A binder at this site has to cover two tyrosine rings on a largely helical surface while accommodating the acidic and basic side chains around them. The target is a ferritin-like domain-containing protein from an unclassified Boseongicola, and the binder is an 88-residue minibinder. All structures and binding outcomes here come from computation, not measurement.

Target sequence: MAHEDVIALLARAEEKYHLKIFENICERTVRDLPLRDRLKVIGRAVMERTDYEGYVLGRRLVSAGEEMDRPC

Starting design: GPDAAMVRVFIQPADDDDVVLIVTAPKSAEGARVTIDGVPAEAVAKDDLRVHYQARRRRADVDPDALRRAVIHAPDGDVIDVTLPARR

Co-folded model of the target and the binder:
């Protein structure tokens, strides 16, 4: 997945699920994380705490963050 | 078990008269026979962790707040039988 697509996907998740993501997580702290970590934190929140569309979107975000852990 | 802990159940509207119940099963259960509240569910999608099974129901027949029983008969003979709330 291209870098621009990952950023757009993350922005979509934050827009749609903002209240649910940040009910237990400090928004400023998440904003200050590297992209890899923001993807995992927001992706897990959306994947595990919202509806089916959120599960699908959150799974994609987490997977993108995990790919950034790999050397290649 | 760890496979049972991976199972998720969702409910979402399909149209004015119908809802869709969705069970996400562990990928090891690909090819499984799946029921949701005794109703057969069909594989409709998958991701890197799970296969997604769907059963369409009449909205009038489904209490959205009730617990859902998902039974997953894996092709290897293992059975996962969980009862959990549907997310929406």
């Amino acid at each position: 997945m291209a870098h621009e697509d990952v950023i757009a996907l993350l922005a979509r998740a934050e827009e749609k699920y903002h209240l649910k993501i940040f009910e237990n997580i400090c928004e400023r702290t998440v904003r200050d994380l590297p992209l890899r970590d923001r993807l995992k934190v927001i992706g897990r929140a959306v994947m595990e705490r919202t509806d089916y569309e959120g599960y699908v979107l959150g799974r994609r975000l987490v997977s993108a963050g995990e790919e950034m852990d790999r050397p290649c | 078990g760890p496979d049972a802990a991976m199972v998720r159940v969702f409910i979402q509207p399909a149209d004015d008269d119908d809802v869709v119940l969705i069970v996400t099963a562990p990928k090891s259960a690909e090819g499984a026979r799946v029921t949701i509240d005794g109703v057969p569910a069909e594989a409709v999608a998958k991701d890197d962790l799970r296969v997604h099974y769907q059963a369409r129901r009449r909205r009038a027949d489904v209490d959205p707040d009730a617990l859902r029983r998902a039974v997953i008969h894996a092709p290897d003979g293992d059975v996962i039988d969980v009862t959990l709330p549907a997310r929406r």

Each variant is built on the best design so far and compared with it.

## Variant 1

Once D48E and R87E are made, the binder is predicted to grip far more loosely than the starting design. Binder Asp48 originally pairs with target Arg59, and binder Arg87 hydrogen-bonds to the target backbone at Met47, Glu48 and Thr50. The variant has no reliable pose, perhaps because glutamate cannot donate those hydrogen bonds. Neither substitution is kept.

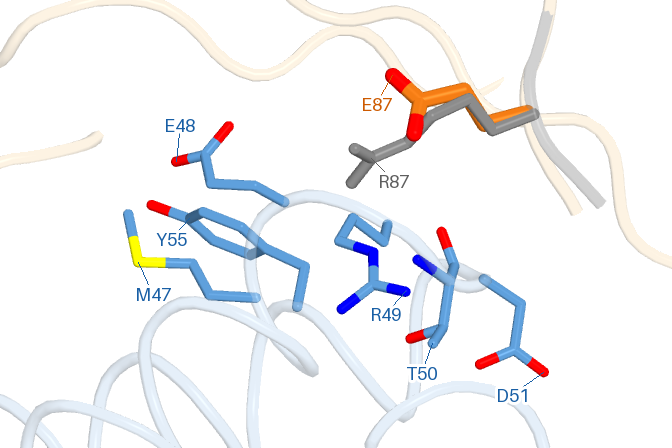
R87E overlaid on the earlier pose near target Met47, Glu48 and Thr50, with the old side chain gray, the new one orange and target residues blue. Only one of the repeated predictions is pictured each time, with dashes for its possible hydrogen bonds; the text counts only contacts that most of the models share.

## Variant 2

Together, L49E, R50H and R87T strongly disfavor predicted binding and are dropped. They replace the side chains that lie against target Arg59, hydrogen-bond to target Tyr55 and reach the target backbone, respectively. No dependable complex emerges; threonine's short reach is one possible cause.

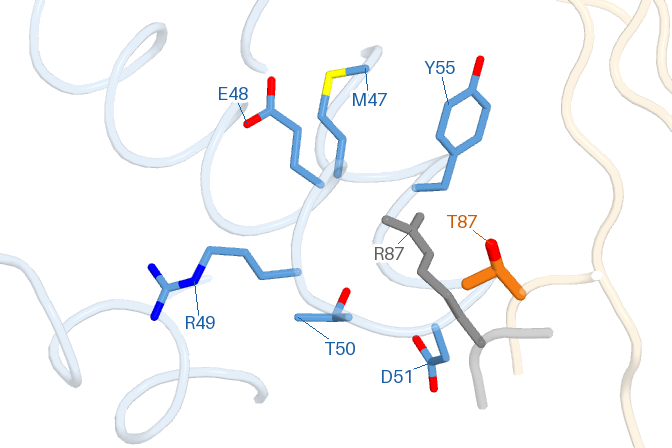
R87T beside target Met47, Glu48 and Thr50.

## Variant 3

After R87H and R88I, the binder is expected to bind more loosely, so the starting design stays. Binder His87 retains the backbone hydrogen bond only to target Thr50, and binder Arg8 loses its salt bridge to target Glu48. Position 88 grazes target Asp51 either way, suggesting that the trouble lies in histidine's shorter reach.

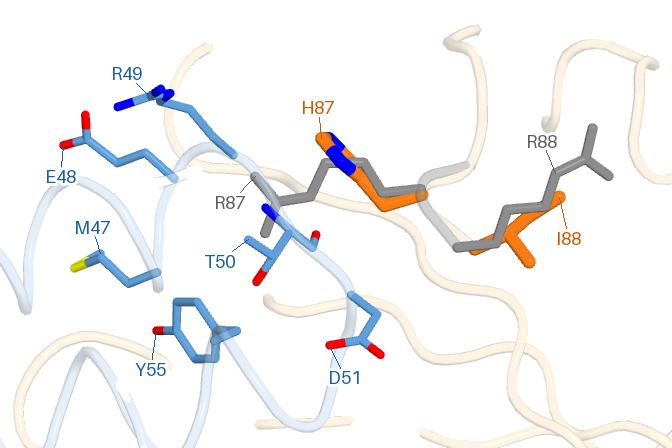
R87H and R88I near target Glu48, Thr50 and Asp51.

## Variant 4

The prediction is that F10L, I22M and R88E greatly weaken binding, and they are discarded. Binder Phe10 normally rests against target Asp51, Tyr52 and Tyr55, with binder Ile22 also meeting Tyr52. The variant cannot be placed reliably. Losing the ring or adding an acid near target Asp51 could each contribute.

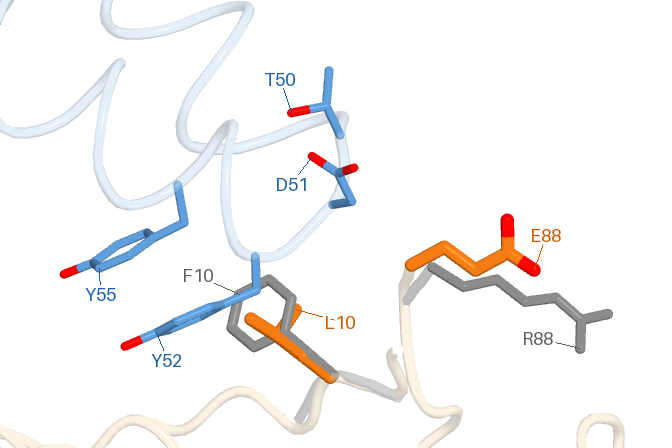
F10L and R88E overlaid on the earlier pose near target Asp51, Tyr52 and Tyr55.

## Variant 5

With T24I, R50Y and R88K, the modelled grip is about as tight as before, and the set is not adopted. Binder Ile24 settles against target Tyr52 and Tyr55, which threonine only grazes, but binder Tyr50 gives up arginine's hydrogen bond to Tyr55. Binder Asp47 gains a salt bridge to target Arg59, while binder Asp48 loses its bond to target Ser63. Gains and losses may cancel.

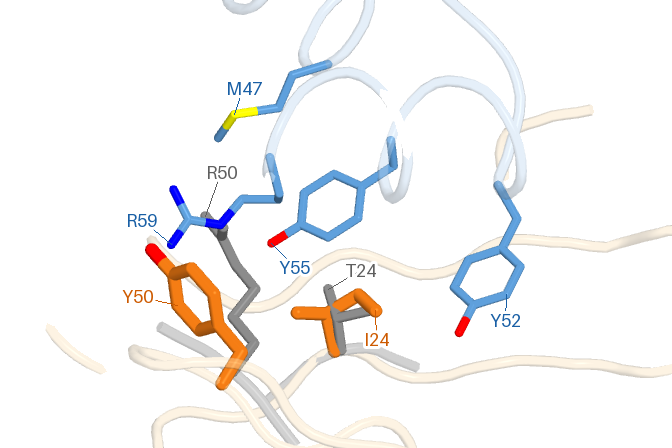
R50Y and T24I with target Tyr52, Tyr55 and Arg59.

## Variant 6

Q12F and R50Q, both in the binding region, heavily disfavor binding in the model and are rejected. Beforehand, binder Gln12 touches target Tyr52 and binder Arg50 hydrogen-bonds to target Tyr55. Without a trustworthy new pose, crowding by phenylalanine is only a possibility.

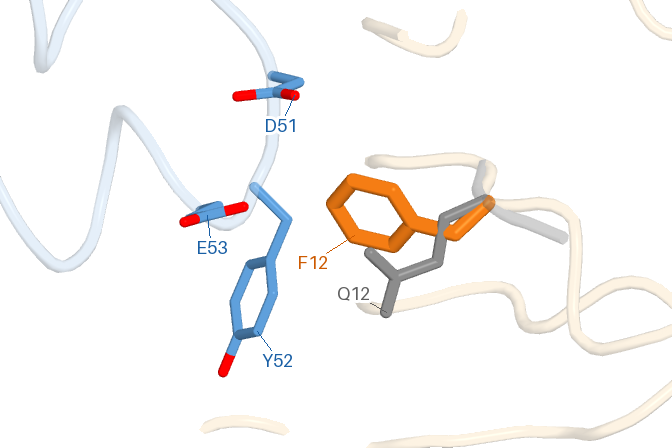
Q12F superimposed on the earlier pose beside target Asp51, Tyr52 and Glu53.

## Variant 7

After K46E and R88Q, the binder is predicted to bind tighter, making this the best design so far. Binder position 46 has no steady target contact in either form, and Gln88 brushes target Asp51 just as arginine does. Binder Asp48 even loses its hydrogen bond to target Ser63. The contacts do not explain the gain.

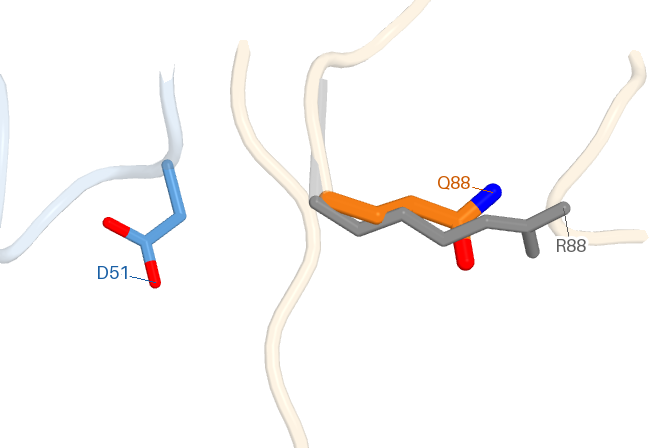
R88Q next to target Asp51.

## Variant 8

F10M and L49W are expected to weaken binding severely, and neither carries forward. Methionine removes the flat ring that meets the target tyrosines, while tryptophan adds bulk where leucine lies against target Arg59. Either might account for the lack of a credible pose.

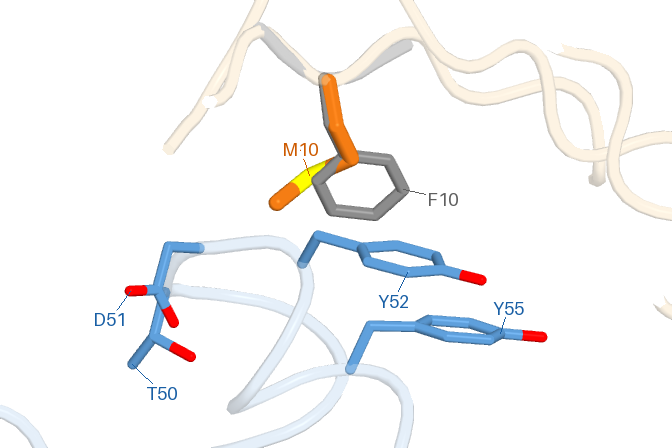
F10M overlaid on the earlier pose near target Asp51, Tyr52 and Tyr55.

## Variant 9

Once F10I, A45F and H52W are made, the computed grip is far looser, so variant 7 stays. Binder Phe10 and His52 ordinarily contact both target tyrosines, with His52 hydrogen-bonding to Tyr52, which binder Ala45 only skims. The new arrangement is uncertain, but removing one ring and adding bulk nearby plausibly spoils the fit.

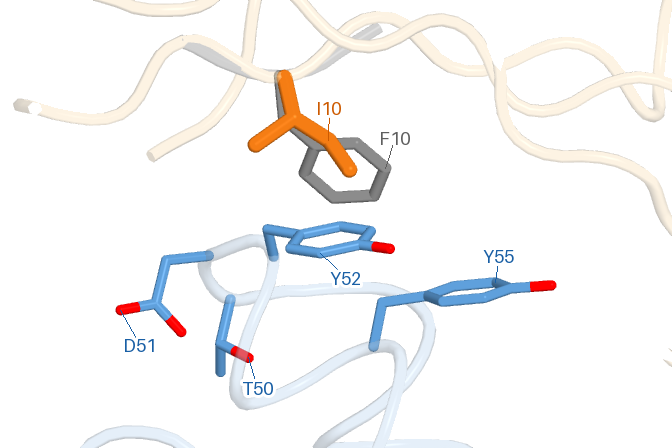
F10I superimposed on the earlier pose near target Asp51, Tyr52 and Tyr55.

## Variant 10

H52Y with Q88R strongly disfavors predicted binding and is set aside. No reliable complex remains. Q88R merely restores the starting residue at the interface edge, so suspicion falls on H52Y. Tyrosine may be too long to reproduce histidine's hydrogen bond to target Tyr52.

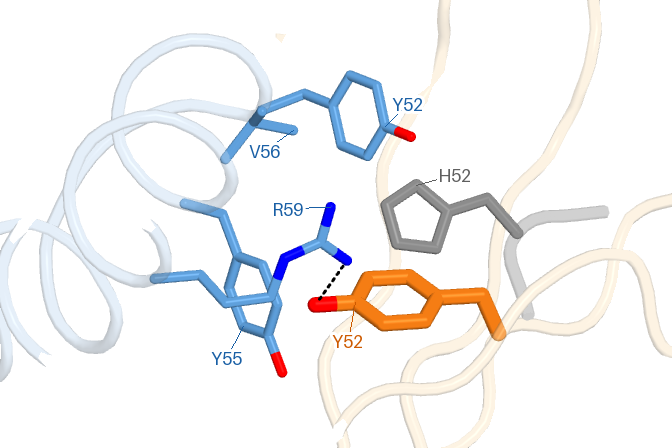
H52Y among target Tyr52, Tyr55, Val56 and Arg59.

## Variant 11

After Q12Y, H52R and R87Y, binding is expected to be much looser, and all are dropped. The substitutions alter binder contacts with target Tyr52 and remove the arginine that holds the target backbone. The pose becomes uncertain, possibly because both areas are disturbed at once.

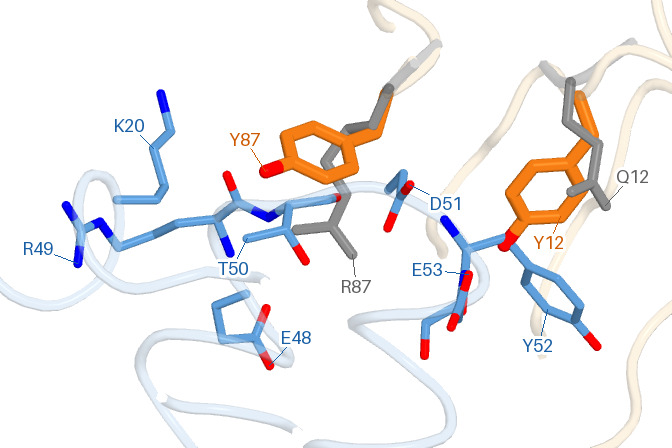
R87Y and Q12Y overlaid on the earlier pose near target Glu48, Thr50 and Tyr52.

## Variant 12

The prediction is that F10L, D47P and D48N sharply weaken binding, leaving variant 7 in place. Along with the Phe10 ring, the binder loses Asp47, which hydrogen-bonds to target Tyr55, and the Asp48 charge that pairs with target Arg59. Proline might also distort the loop, though there is no dependable pose to check.

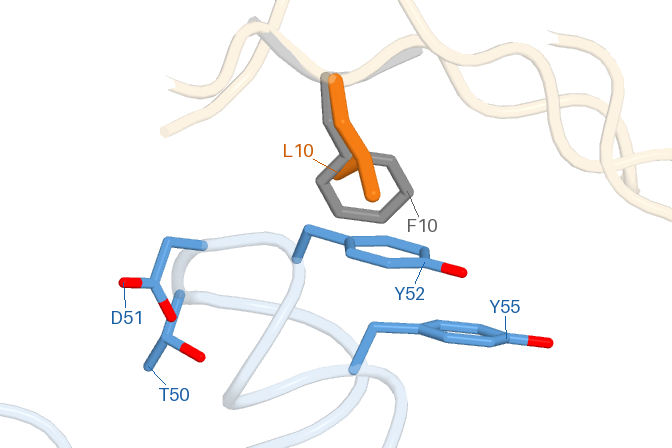
F10L laid over the earlier pose beside target Asp51, Tyr52 and Tyr55.

## Variant 13

Once I22L, T24V and D65K are made, the binder is predicted to grip more tightly, and all three carry forward. Binder Leu22 keeps contact with target Tyr52, although binder Gln12 loses it. Binder Val24 now rests on target Tyr55, while binder Lys65 has no steady partner. Replacing threonine's hydroxyl with a methyl plausibly suits the aromatic surface, but no variant isolates that change.

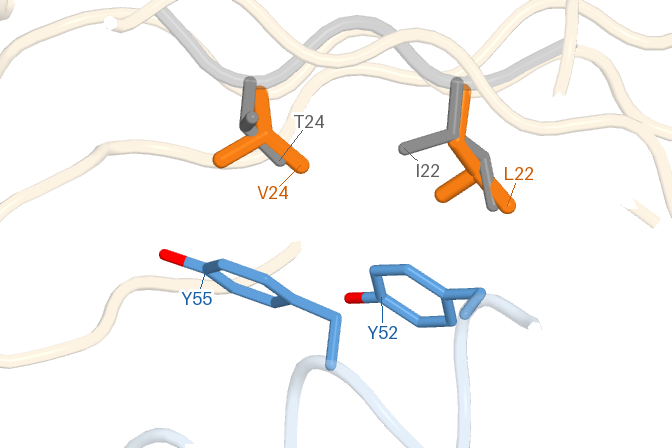
T24V and I22L with target Tyr52 and Tyr55.

## Variant 14

L22F, P40E and R59S together have a neutral influence on modelled binding and are not kept. Binder Phe22 meets target Tyr52 as leucine does, suggesting that a ring is tolerated here. Binder positions 40 and 59 make no lasting target contact before or after.

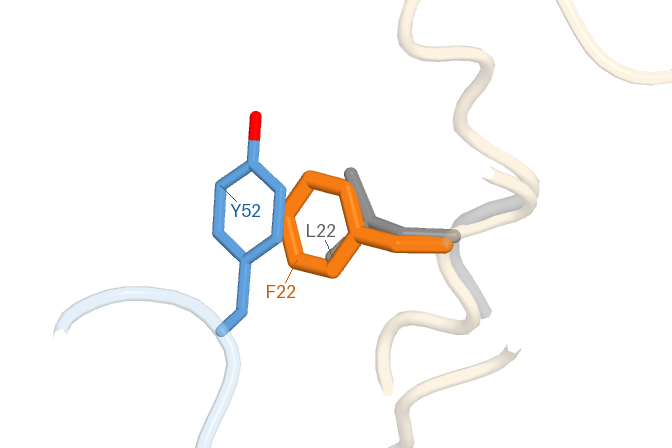
L22F beside target Tyr52.

## Variant 15

After M6E, K27L and A74K, the binder is expected to bind tighter than variant 13 and becomes the best design so far. None of these positions steadily touches the target in either form, but binder Val24 now also reaches target Tyr52. Any benefit is probably indirect, perhaps a small shift in how the binder sits.

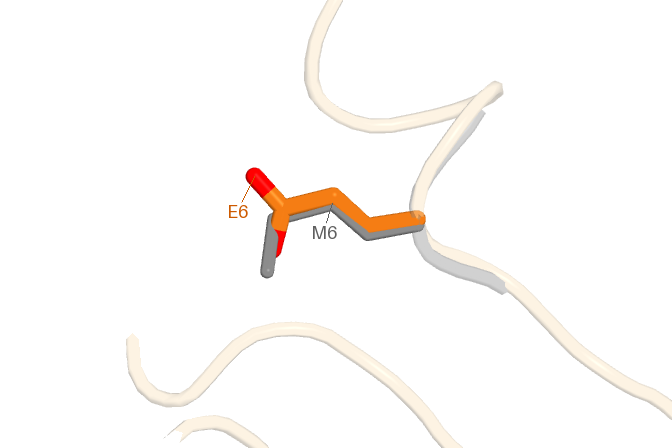
M6E, with no target residue near enough to draw.

## Variant 16

P64D and H73D are predicted to leave binding essentially unchanged, and are not adopted. Neither the old residues nor the new aspartates engage the target steadily, which may be why the added charge matters little.

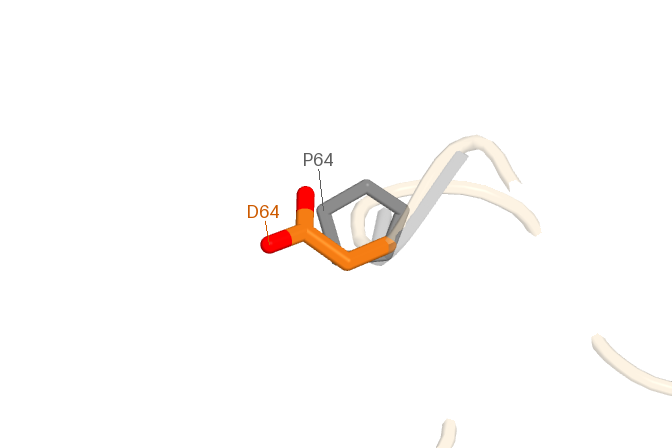
P64D, with no target residue in drawing range.

## Variant 17

With P64D, L67R and R68H, the computed grip is about as tight as that of the best design so far, which stays. These binder positions lack steady target contacts both before and after, consistent with the neutral result.

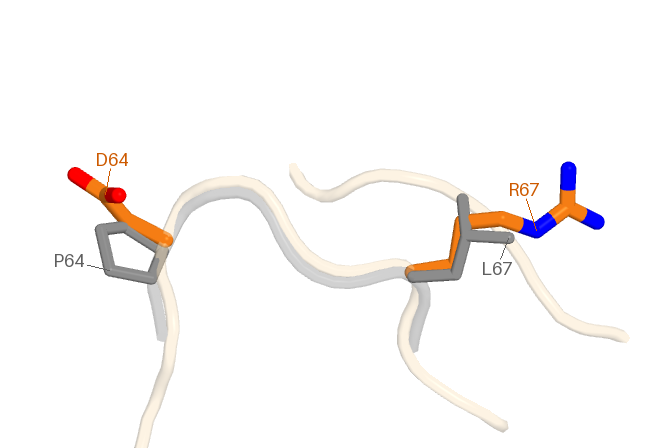
P64D and L67R, with no target residue close enough to show.

## What the target favors

The best design overall is variant 15, which carries M6E, I22L, T24V, K27L, K46E, D65K, A74K and R88Q. It is predicted to bind far better than the start, with a confidently modelled interface.

Final design: GPDAAEVRVFIQPADDDDVVLLVVAPLSAEGARVTIDGVPAEAVAEDDLRVHYQARRRRADVDPKALRRAVIHKPDGDVIDVTLPARQ

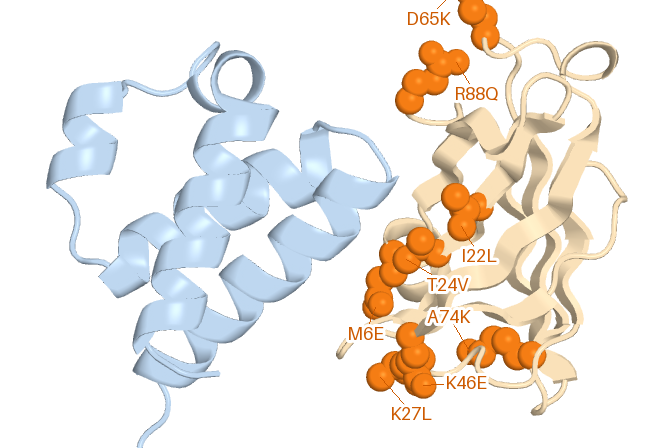
The final complex, with the target pale blue, the binder pale orange and side chains that differ from the start as orange spheres.

The predictions favor a fitted, largely nonpolar surface over target Tyr52 and Tyr55. The binder supplies an aromatic Phe10, hydrophobic side chains at 22 and 24, and a compact hydrogen-bonding ring in His52. Binder Asp47 and Arg50 add hydrogen bonds to target Tyr55.

Around this patch, the models favor complementary polar groups. Binder Arg87 offers a long hydrogen-bond donor to the target backbone at Met47, Glu48 and Thr50, and joins binder Arg8 in pairing with Glu48. Binder Asp48 pairs with target Arg59 and, in the final model, again bonds to target Ser63, while binder Leu49 lies against that same arginine.

The predictions argue against replacing binder Phe10, His52 or Arg87. Every variant that does so fares worse, though always with other substitutions present. Aromatic residues at binder position 12 and changes to the loop at 47 to 49 deserve similar caution, whereas positions 22 and 24 appear to accept several hydrophobic shapes.